# Nanobody substitutions against a DUF1905 domain-containing protein

Target, a bacterial DUF1905 domain-containing protein: MKKFKTKLITYDISGAWTFLTLPFSVEKEYGTKAQVKVKGTIDGVSYKSTLLPLGDGKHNLVVKKEIRKKIGKEAGDTVSVTLEKDTTKRVVKVP

Starting nanobody, numbered sequentially along its chain: DVQLVESGGGLVQPGGSLRLSCAASESLSNIYFMAWYRQGPGEQRELVAVIASDGSTNYADSVKGRFTISRDNAKNMVYLLMSNLRPEDTAVYYCNRLYLDPWGQGTQVTVSS

Here is the predicted structure of the unmutated complex.
């Protein structure tokens, strides 16, 4: 399990995502350049999500609006993150 | 590092169209976000369009309805189709990941009034 603090970031374009960048290489830690399913907490609020590759073994985590509302934070704010690989089976429902 | 090579720029009349291309040195299947940026004379580089691997797109208000970003993961290419070009679209255009080094040389687009 990884623990770190980082800032939430966004881009100056309408409808932009809010995300954070992992401070470590996912390729080195988890042996892949691809997407990785993860779970943990952001400021103590539980999440399950997917690490999105940026190339070079770097990854971002999208921080959904529902999480941002619960923690009362937005881009520019620092959050405390816990993160581990999610090996739990997930049922994907087709809408 | 991911190297990026932009091409397809040129001189065009107002109302014209251009298609910019971007070749990446690493597989686009491992790069979730790709984007086009531009930098006009004496200006800061600005984000123009973003495309995610799931096909979702976002555009700057100044180009909505005129520009289309696309990606072809099989050819390892990102494109920007620019239509109805205006003199204010004159800039050096760059493709990149979301604000990561290194940057390419860019490709010049000049729209003569």
């Amino acid at each position: 399990m990884k623990k770190f603090k980082t800032k939430l970031i966004t881009y100056d374009i309408s409808g932009a995502w809010t995300f954070l960048t992992l401070p470590f290489s996912v390729e080195k830690e988890y042996g892949t350049k691809a997407q990785v399913k993860v779970k943990g907490t952001i400021d103590g609020v539980s999440y399950k999500s997917t690490l999105l590759p940026l190339g070079d073994g770097k990854h971002n985590l999208v921080v959904k609006k529902e999480i941002r509302k619960k923690i009362g934070k937005e881009a520019g704010d620092t959050v405390s993150v816990t993160l581990e690989k999610d090996t739990t089976k997930r049922v994907v429902k087709v809408p | 590092d991911v190297q990026l090579v932009e091409s397809g720029g040129g001189l065009v009349q107002p109302g014209g169209s251009l298609r910019l291309s971007c070749a990446a040195s690493e597989s686009l299947s491992n790069i979730y976000f790709m984007a086009w940026y531009r930098q006009g004379p004496g200006e800061q580089r600005e984000l123009v369009a973003v495309i995610a691997s799931d096909g979702s797109t976002n555009y700057a208000d100044s180009v909505k309805g005129r520009f289309t970003i696309s990606r072809d993961n099989a050819k390892n290419m990102v494109y920007l189709l620019m239509s109805n070009l205006r003199p204010e679209d004159t800039a050096v255009y760059y493709c990149n990941r979301l604000y990561l080094d290194p940057w390419g040389q860019g490709t010049q687009v000049t729209v003569s009034s």

All structures and outcomes here were computed by comparing predicted interfaces, and none was measured.

## N30S + L98Y

Binder N30 lay against target K33 and shared a backbone hydrogen bond with G55, while binder L98 touched target Y11 and F19. The mutant was predicted to bind far worse than the starting baseline and could not be placed reliably. Tyrosine may have fitted leucine's space poorly, though serine could also have been responsible.

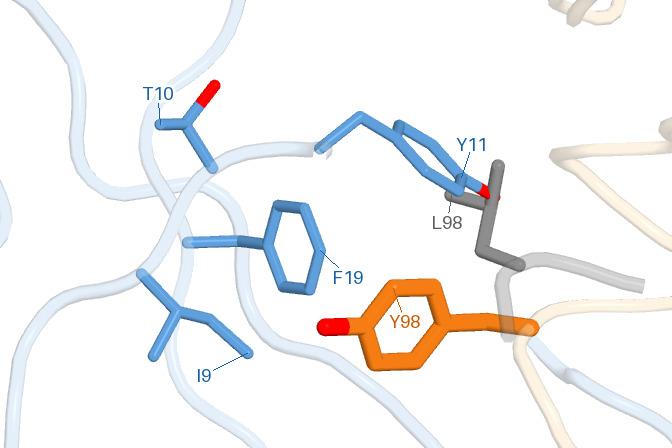
L98Y near target Y11 and F19, with the old side chain gray, the new one orange and target residues blue. The close-ups each come from a single predicted structure, whose polar contacts are dashed; the discussion ignores those that don't recur across predictions.

## Y32F + Y99L

Binder Y32 rested on target L52 and P53, hydrogen-bonding to P53 backbone to backbone; binder Y99 touched target Y11. This pair was predicted to be harmless, but was not kept. F32 preserved its contacts and added target W17, while L99 found no steady partner. Neither tyrosine hydroxyl seemed essential.

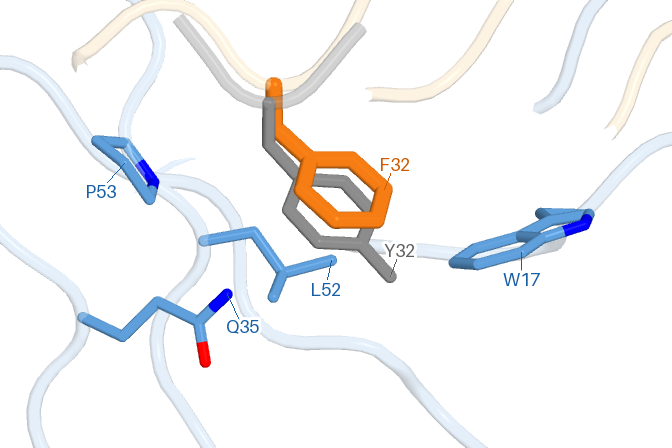
Y32F beside target W17, L52 and P53.

## Y32P + F33L

Binder Y32 covered target L52 and P53, and its neighbor F33 met target W17 and L52. Replacing both was expected to hurt badly, and no dependable pose emerged. Proline lacks an amide hydrogen and restricts the backbone, so it may have disrupted the pairing with P53.

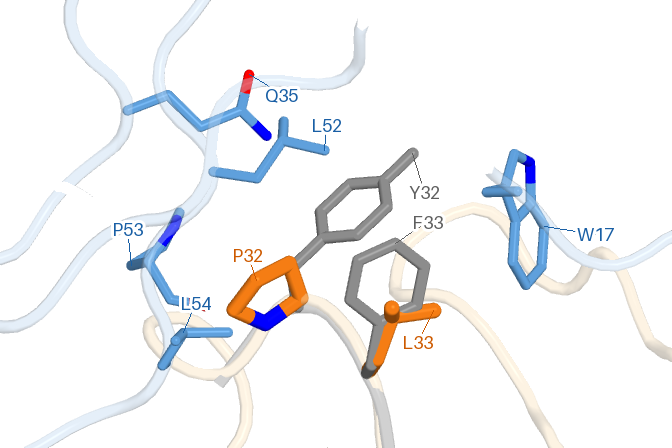
Y32P + F33L overlaid on the baseline pose, near target W17, L52 and P53.

## Y32M + R97M

Binder Y32 sat on target L52 and P53. Binder R97 formed a salt bridge with target D56 and a hydrogen bond to the L54 backbone. Binding was predicted to be much worse, with the placement uncertain. Losing either the ring or arginine's polar bonds could have explained it.

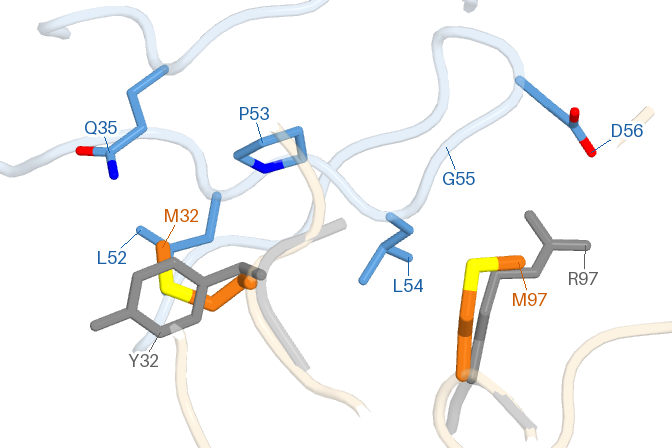
Y32M + R97M overlaid on the baseline pose, near target L52, P53, L54 and D56.

## Y59M + Y99M

Binder Y59 only grazed target I13, and binder Y99 touched target Y11. Predicted binding stayed about level, so the baseline stood. M59 still grazed I13, M99 had no steady contact, and binder R97 lost its salt bridge, suggesting that the bridge mattered little.

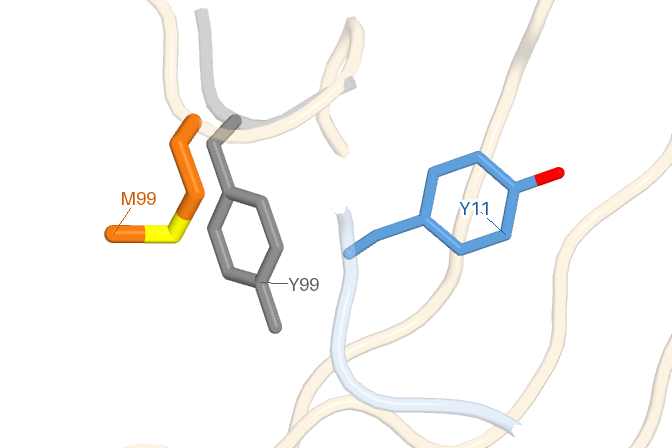
Y99M near target Y11.

## Y32R + L98V

Binder Y32 contacted target L52 and P53, and binder L98 contacted target Y11 and F19. The pair was predicted to be very harmful and gave no trustworthy pose. Arginine brought charge to a nonpolar patch and valine shortened a hydrophobic side chain; either might have been costly.

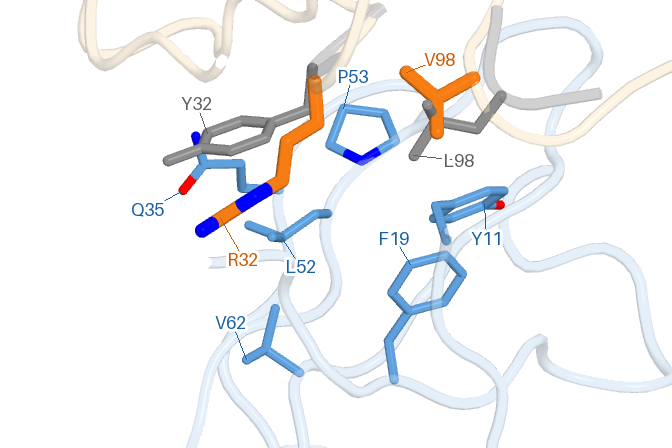
Y32R + L98V overlaid on the baseline pose, near target Y11, F19, L52 and P53.

## N30Y + F33W

Binder N30 touched target K33 and bonded to the G55 backbone; binder F33 lay against target W17 and L52. This mutant was predicted to bind better and became the baseline. Y30 retained its contacts and added target A34, while W33 extended to target L54, N60 and V62. The larger side chains probably buried more surface, outweighing a lost contact between binder N58 and target I13, although their shares could not be separated.

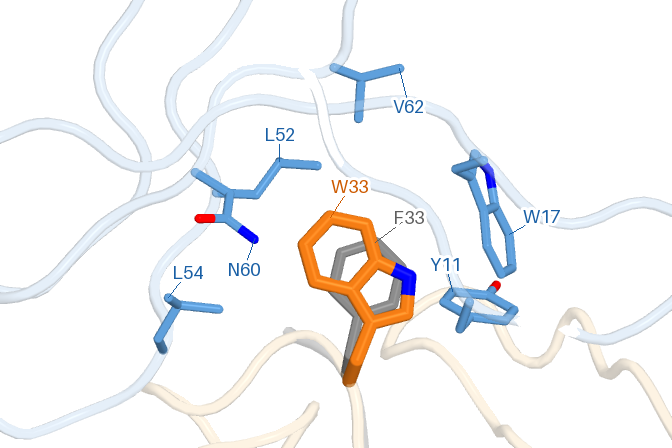
F33W among target W17, L52, L54, N60 and V62.

## Y30R + V50G

Binder Y30 rested on target K33 and A34, and binder V50 on target Y11. The substitutions were expected to hurt severely. R30 kept only the backbone bond to target G55, and G50 just brushed target W17, though binder Y37 now reached Y11. Arginine probably suited the positive K33 poorly, and glycine removed hydrophobic bulk.

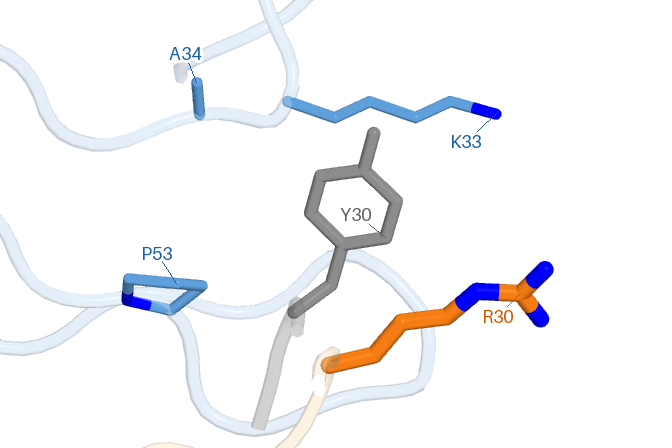
Y30R near target K33 and A34.

## I31E + Y32P

Binder I31 touched target L54, and binder Y32 touched target L52 and P53. Far worse binding was predicted, without a credible pose. A charge beside leucine and a proline at a backbone pairing were both plausible causes.

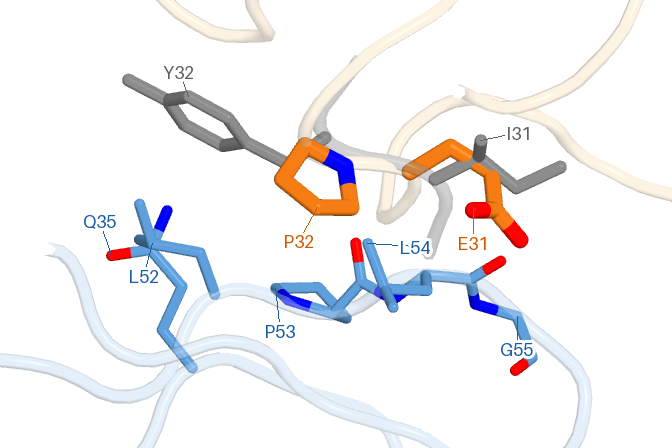
I31E + Y32P overlaid on the baseline pose, near target L52, P53 and L54.

## S29D + L98G

Binder S29 had no steady partner, whereas binder L98 lay against target Y11 and F19. This mutant was predicted to bind worse. D29 stayed uninvolved, G98 made only a backbone hydrogen bond to Y11, and binder R97 lost its salt bridge. The new bond apparently could not replace leucine's hydrophobic contact.

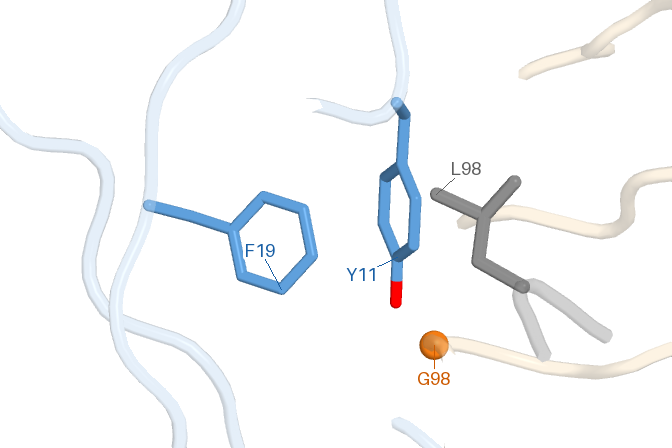
L98G beside target Y11 and F19.

## I31E + Y99P

Binder I31 contacted target L54, and binder Y99 contacted target Y11. The combination was predicted to be highly harmful, leaving the pose unresolved. Since position 99 had tolerated losing its ring, the glutamate or proline's backbone constraint seemed the likelier cause.

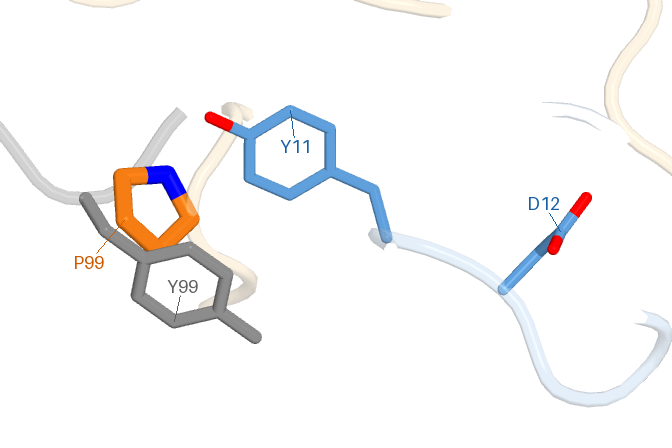
Y99P near target Y11 and D12.

## Y32M + W33Q

Binder Y32 met target L52 and P53, while binder W33 spanned target W17, L52, L54, N60 and V62. The mutant was predicted to bind much worse and had no reliable placement. Flexible side chains, one of them polar, probably covered this largely hydrophobic surface less well than rings.

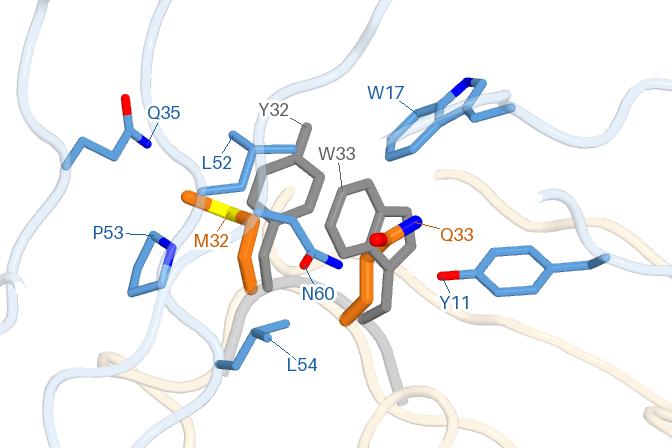
Y32M + W33Q overlaid on the baseline pose, near target W17, L52, P53 and L54.

## S56M + Y99H

Binder S56 skimmed target W17, and binder Y99 touched target Y11. These substitutions were expected neither to help nor to hurt, and were dropped. M56 settled against W17, but H99 had no steady contact. Binder R97 traded its salt bridge for a hydrogen bond to the target G55 backbone. Gains and losses may have canceled.

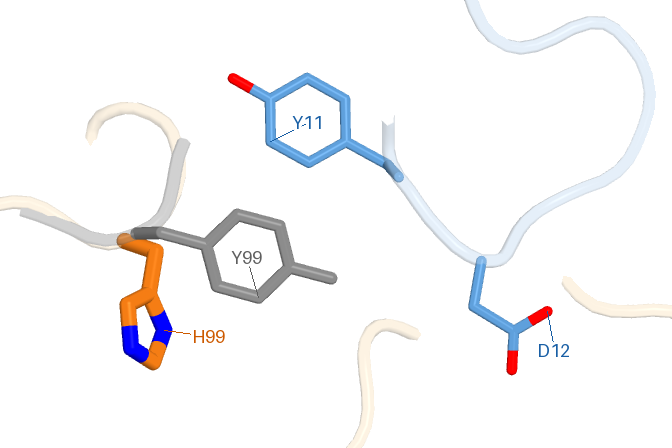
Y99H near target Y11 and D12.

## S53G + Y99F

Binder S53 made no steady contact, and binder Y99 touched target Y11. The pair was predicted to be helpful and became the baseline. G53 remained uninvolved, while F99 contacted target I9, T10, Y11 and F19. Binder W33 also reached F19, and binder R97 no longer sat near the like-charged target K58. Removing the hydroxyl may have let the ring settle into a nonpolar patch, though glycine could have helped indirectly.

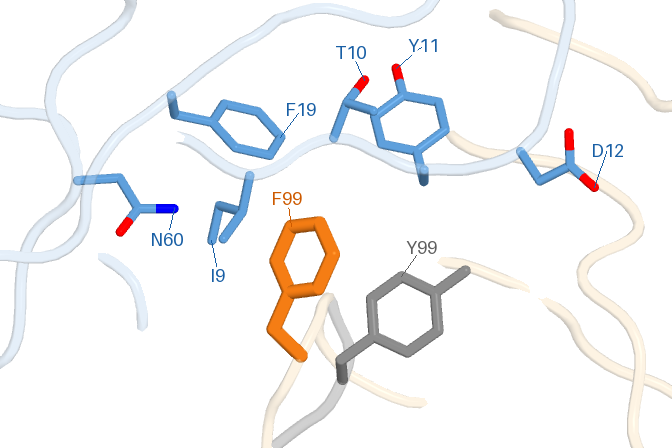
Y99F among target I9, T10, Y11 and F19.

## F99L + L100S

Binder F99 touched target I9, T10, Y11 and F19, and binder L100 touched target L54. The mutant was predicted to bind better and was carried forward as the baseline. L99 retained only F19, S100 had no steady partner, and binder I31 lost L54. Meanwhile, binder N58 gained a hydrogen bond to the target G15 backbone, and binder D1 and E26 no longer crowded the like-charged target D56. The substituted residues' contacts did not explain the gain, which may have come from those shifts elsewhere.

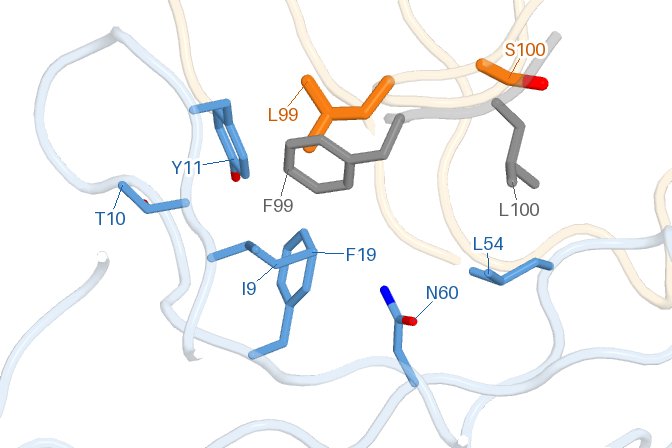
F99L + L100S near target Y11, F19 and L54.

## Y30K + Y32R

Binder Y30 lay on target K33 and A34, and binder Y32 on target L52 and P53. This pair was expected to hurt greatly, and its placement was uncertain. It replaced rings with positive charges near K33, probably combining repulsion with poorer packing.

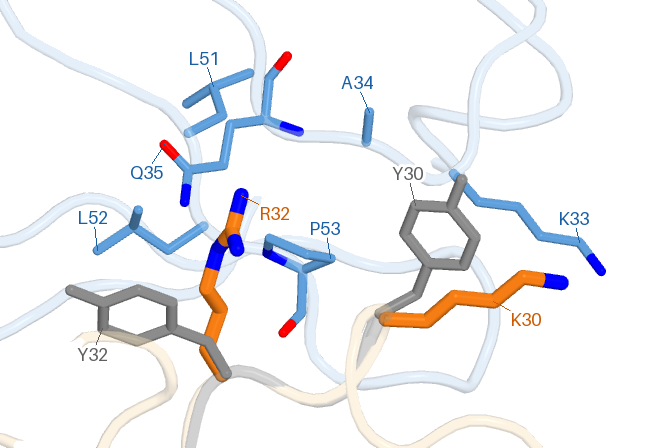
Y30K + Y32R overlaid on the baseline pose, near target K33, A34, L52 and P53.

## R97P + L99R

Binder R97 by now only brushed target L54, G55 and D56, while binder L99 touched target F19. Worse binding was predicted. P97 grazed target L54 and R99 grazed target T21. Binder S56 and N58 lost target W17, and N58 lost its G15 bond, though binder E26 gained a salt bridge with target K33. Arginine may have suited F19 poorly, or proline may have distorted the loop.

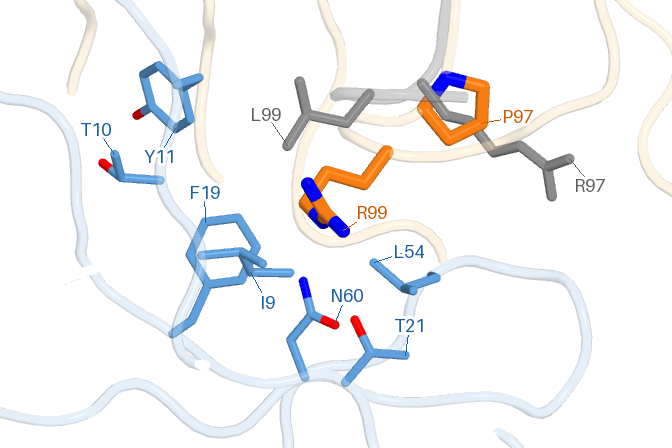
R97P + L99R near target F19, T21 and L54.

## R97I + L98N

Binder R97 skimmed target L54, G55 and D56, and binder L98 contacted target Y11 and F19. The mutant was predicted to bind far worse. I97 touched L54 and made a backbone hydrogen bond to Y11, but N98 merely brushed target T21 and L54. Despite some new contacts elsewhere, binder S56 and N58 lost target W17, and N58 lost its bond to Y11. Polar asparagine probably could not replace leucine against the aromatic rings.

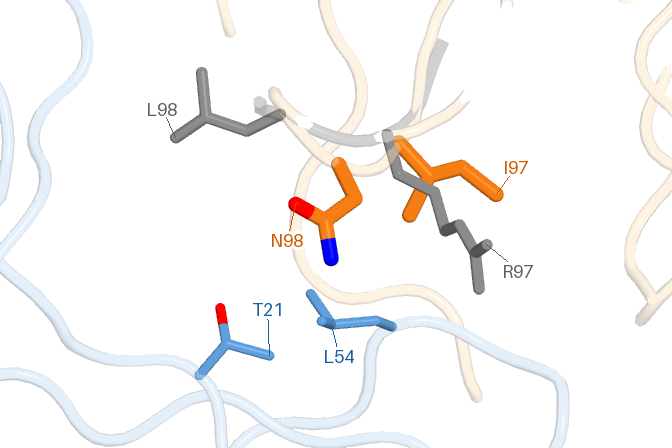
R97I + L98N near target T21 and L54, with the baseline binder overlaid on the new pose.

## What this target wants from a binder

The best design carried N30Y + F33W + S53G + Y99L + L100S. It was predicted to bind far better than the start, with a confidently modeled interface.

Final nanobody: DVQLVESGGGLVQPGGSLRLSCAASESLSYIYWMAWYRQGPGEQRELVAVIAGDGSTNYADSVKGRFTISRDNAKNMVYLLMSNLRPEDTAVYYCNRLLSDPWGQGTQVTVSS

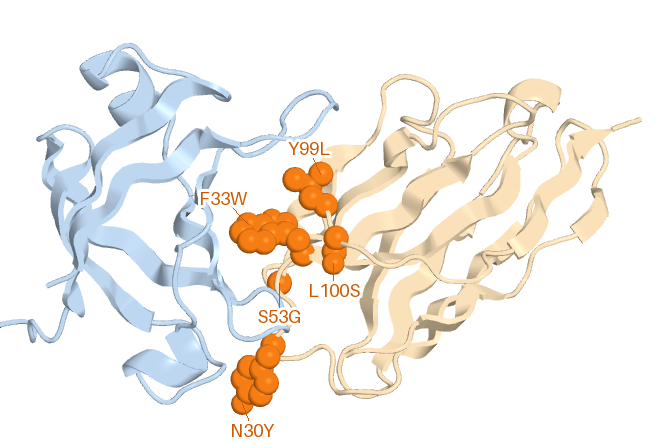
The final complex, with the target pale blue, the binder pale orange and side chains that differ from the start as orange spheres.

The predictions favored an aromatic CDR1: binder Y30 against target K33 and A34, tyrosine or phenylalanine at 32 against L52 and P53, and W33 across W17, L52, L54, N60 and V62. Binder positions 30 and 32 also supplied backbone hydrogen bonds to target G55 and P53.

In CDR3, they favored leucine at 98 against target Y11 and F19, since every mutant replacing it fared worse. Position 99 was more permissive, with leucine or phenylalanine reaching F19 in the improved designs. Binder L47, V50, A52, S56 and N58 completed the cover over target Y11, I13 and W17, with N58 hydrogen-bonding to Y11 and the G15 backbone. The salt bridge from binder R97 appeared dispensable, although every mutant replacing that arginine fared worse.

The predictions disfavored positive charge at binder position 30, glutamate at 31, nonaromatic residues at 32 or 33, glycine at 50, arginine at 99, and proline at 32, 97 or 99. Because all substitutions came in pairs, each of these preferences remained an inference.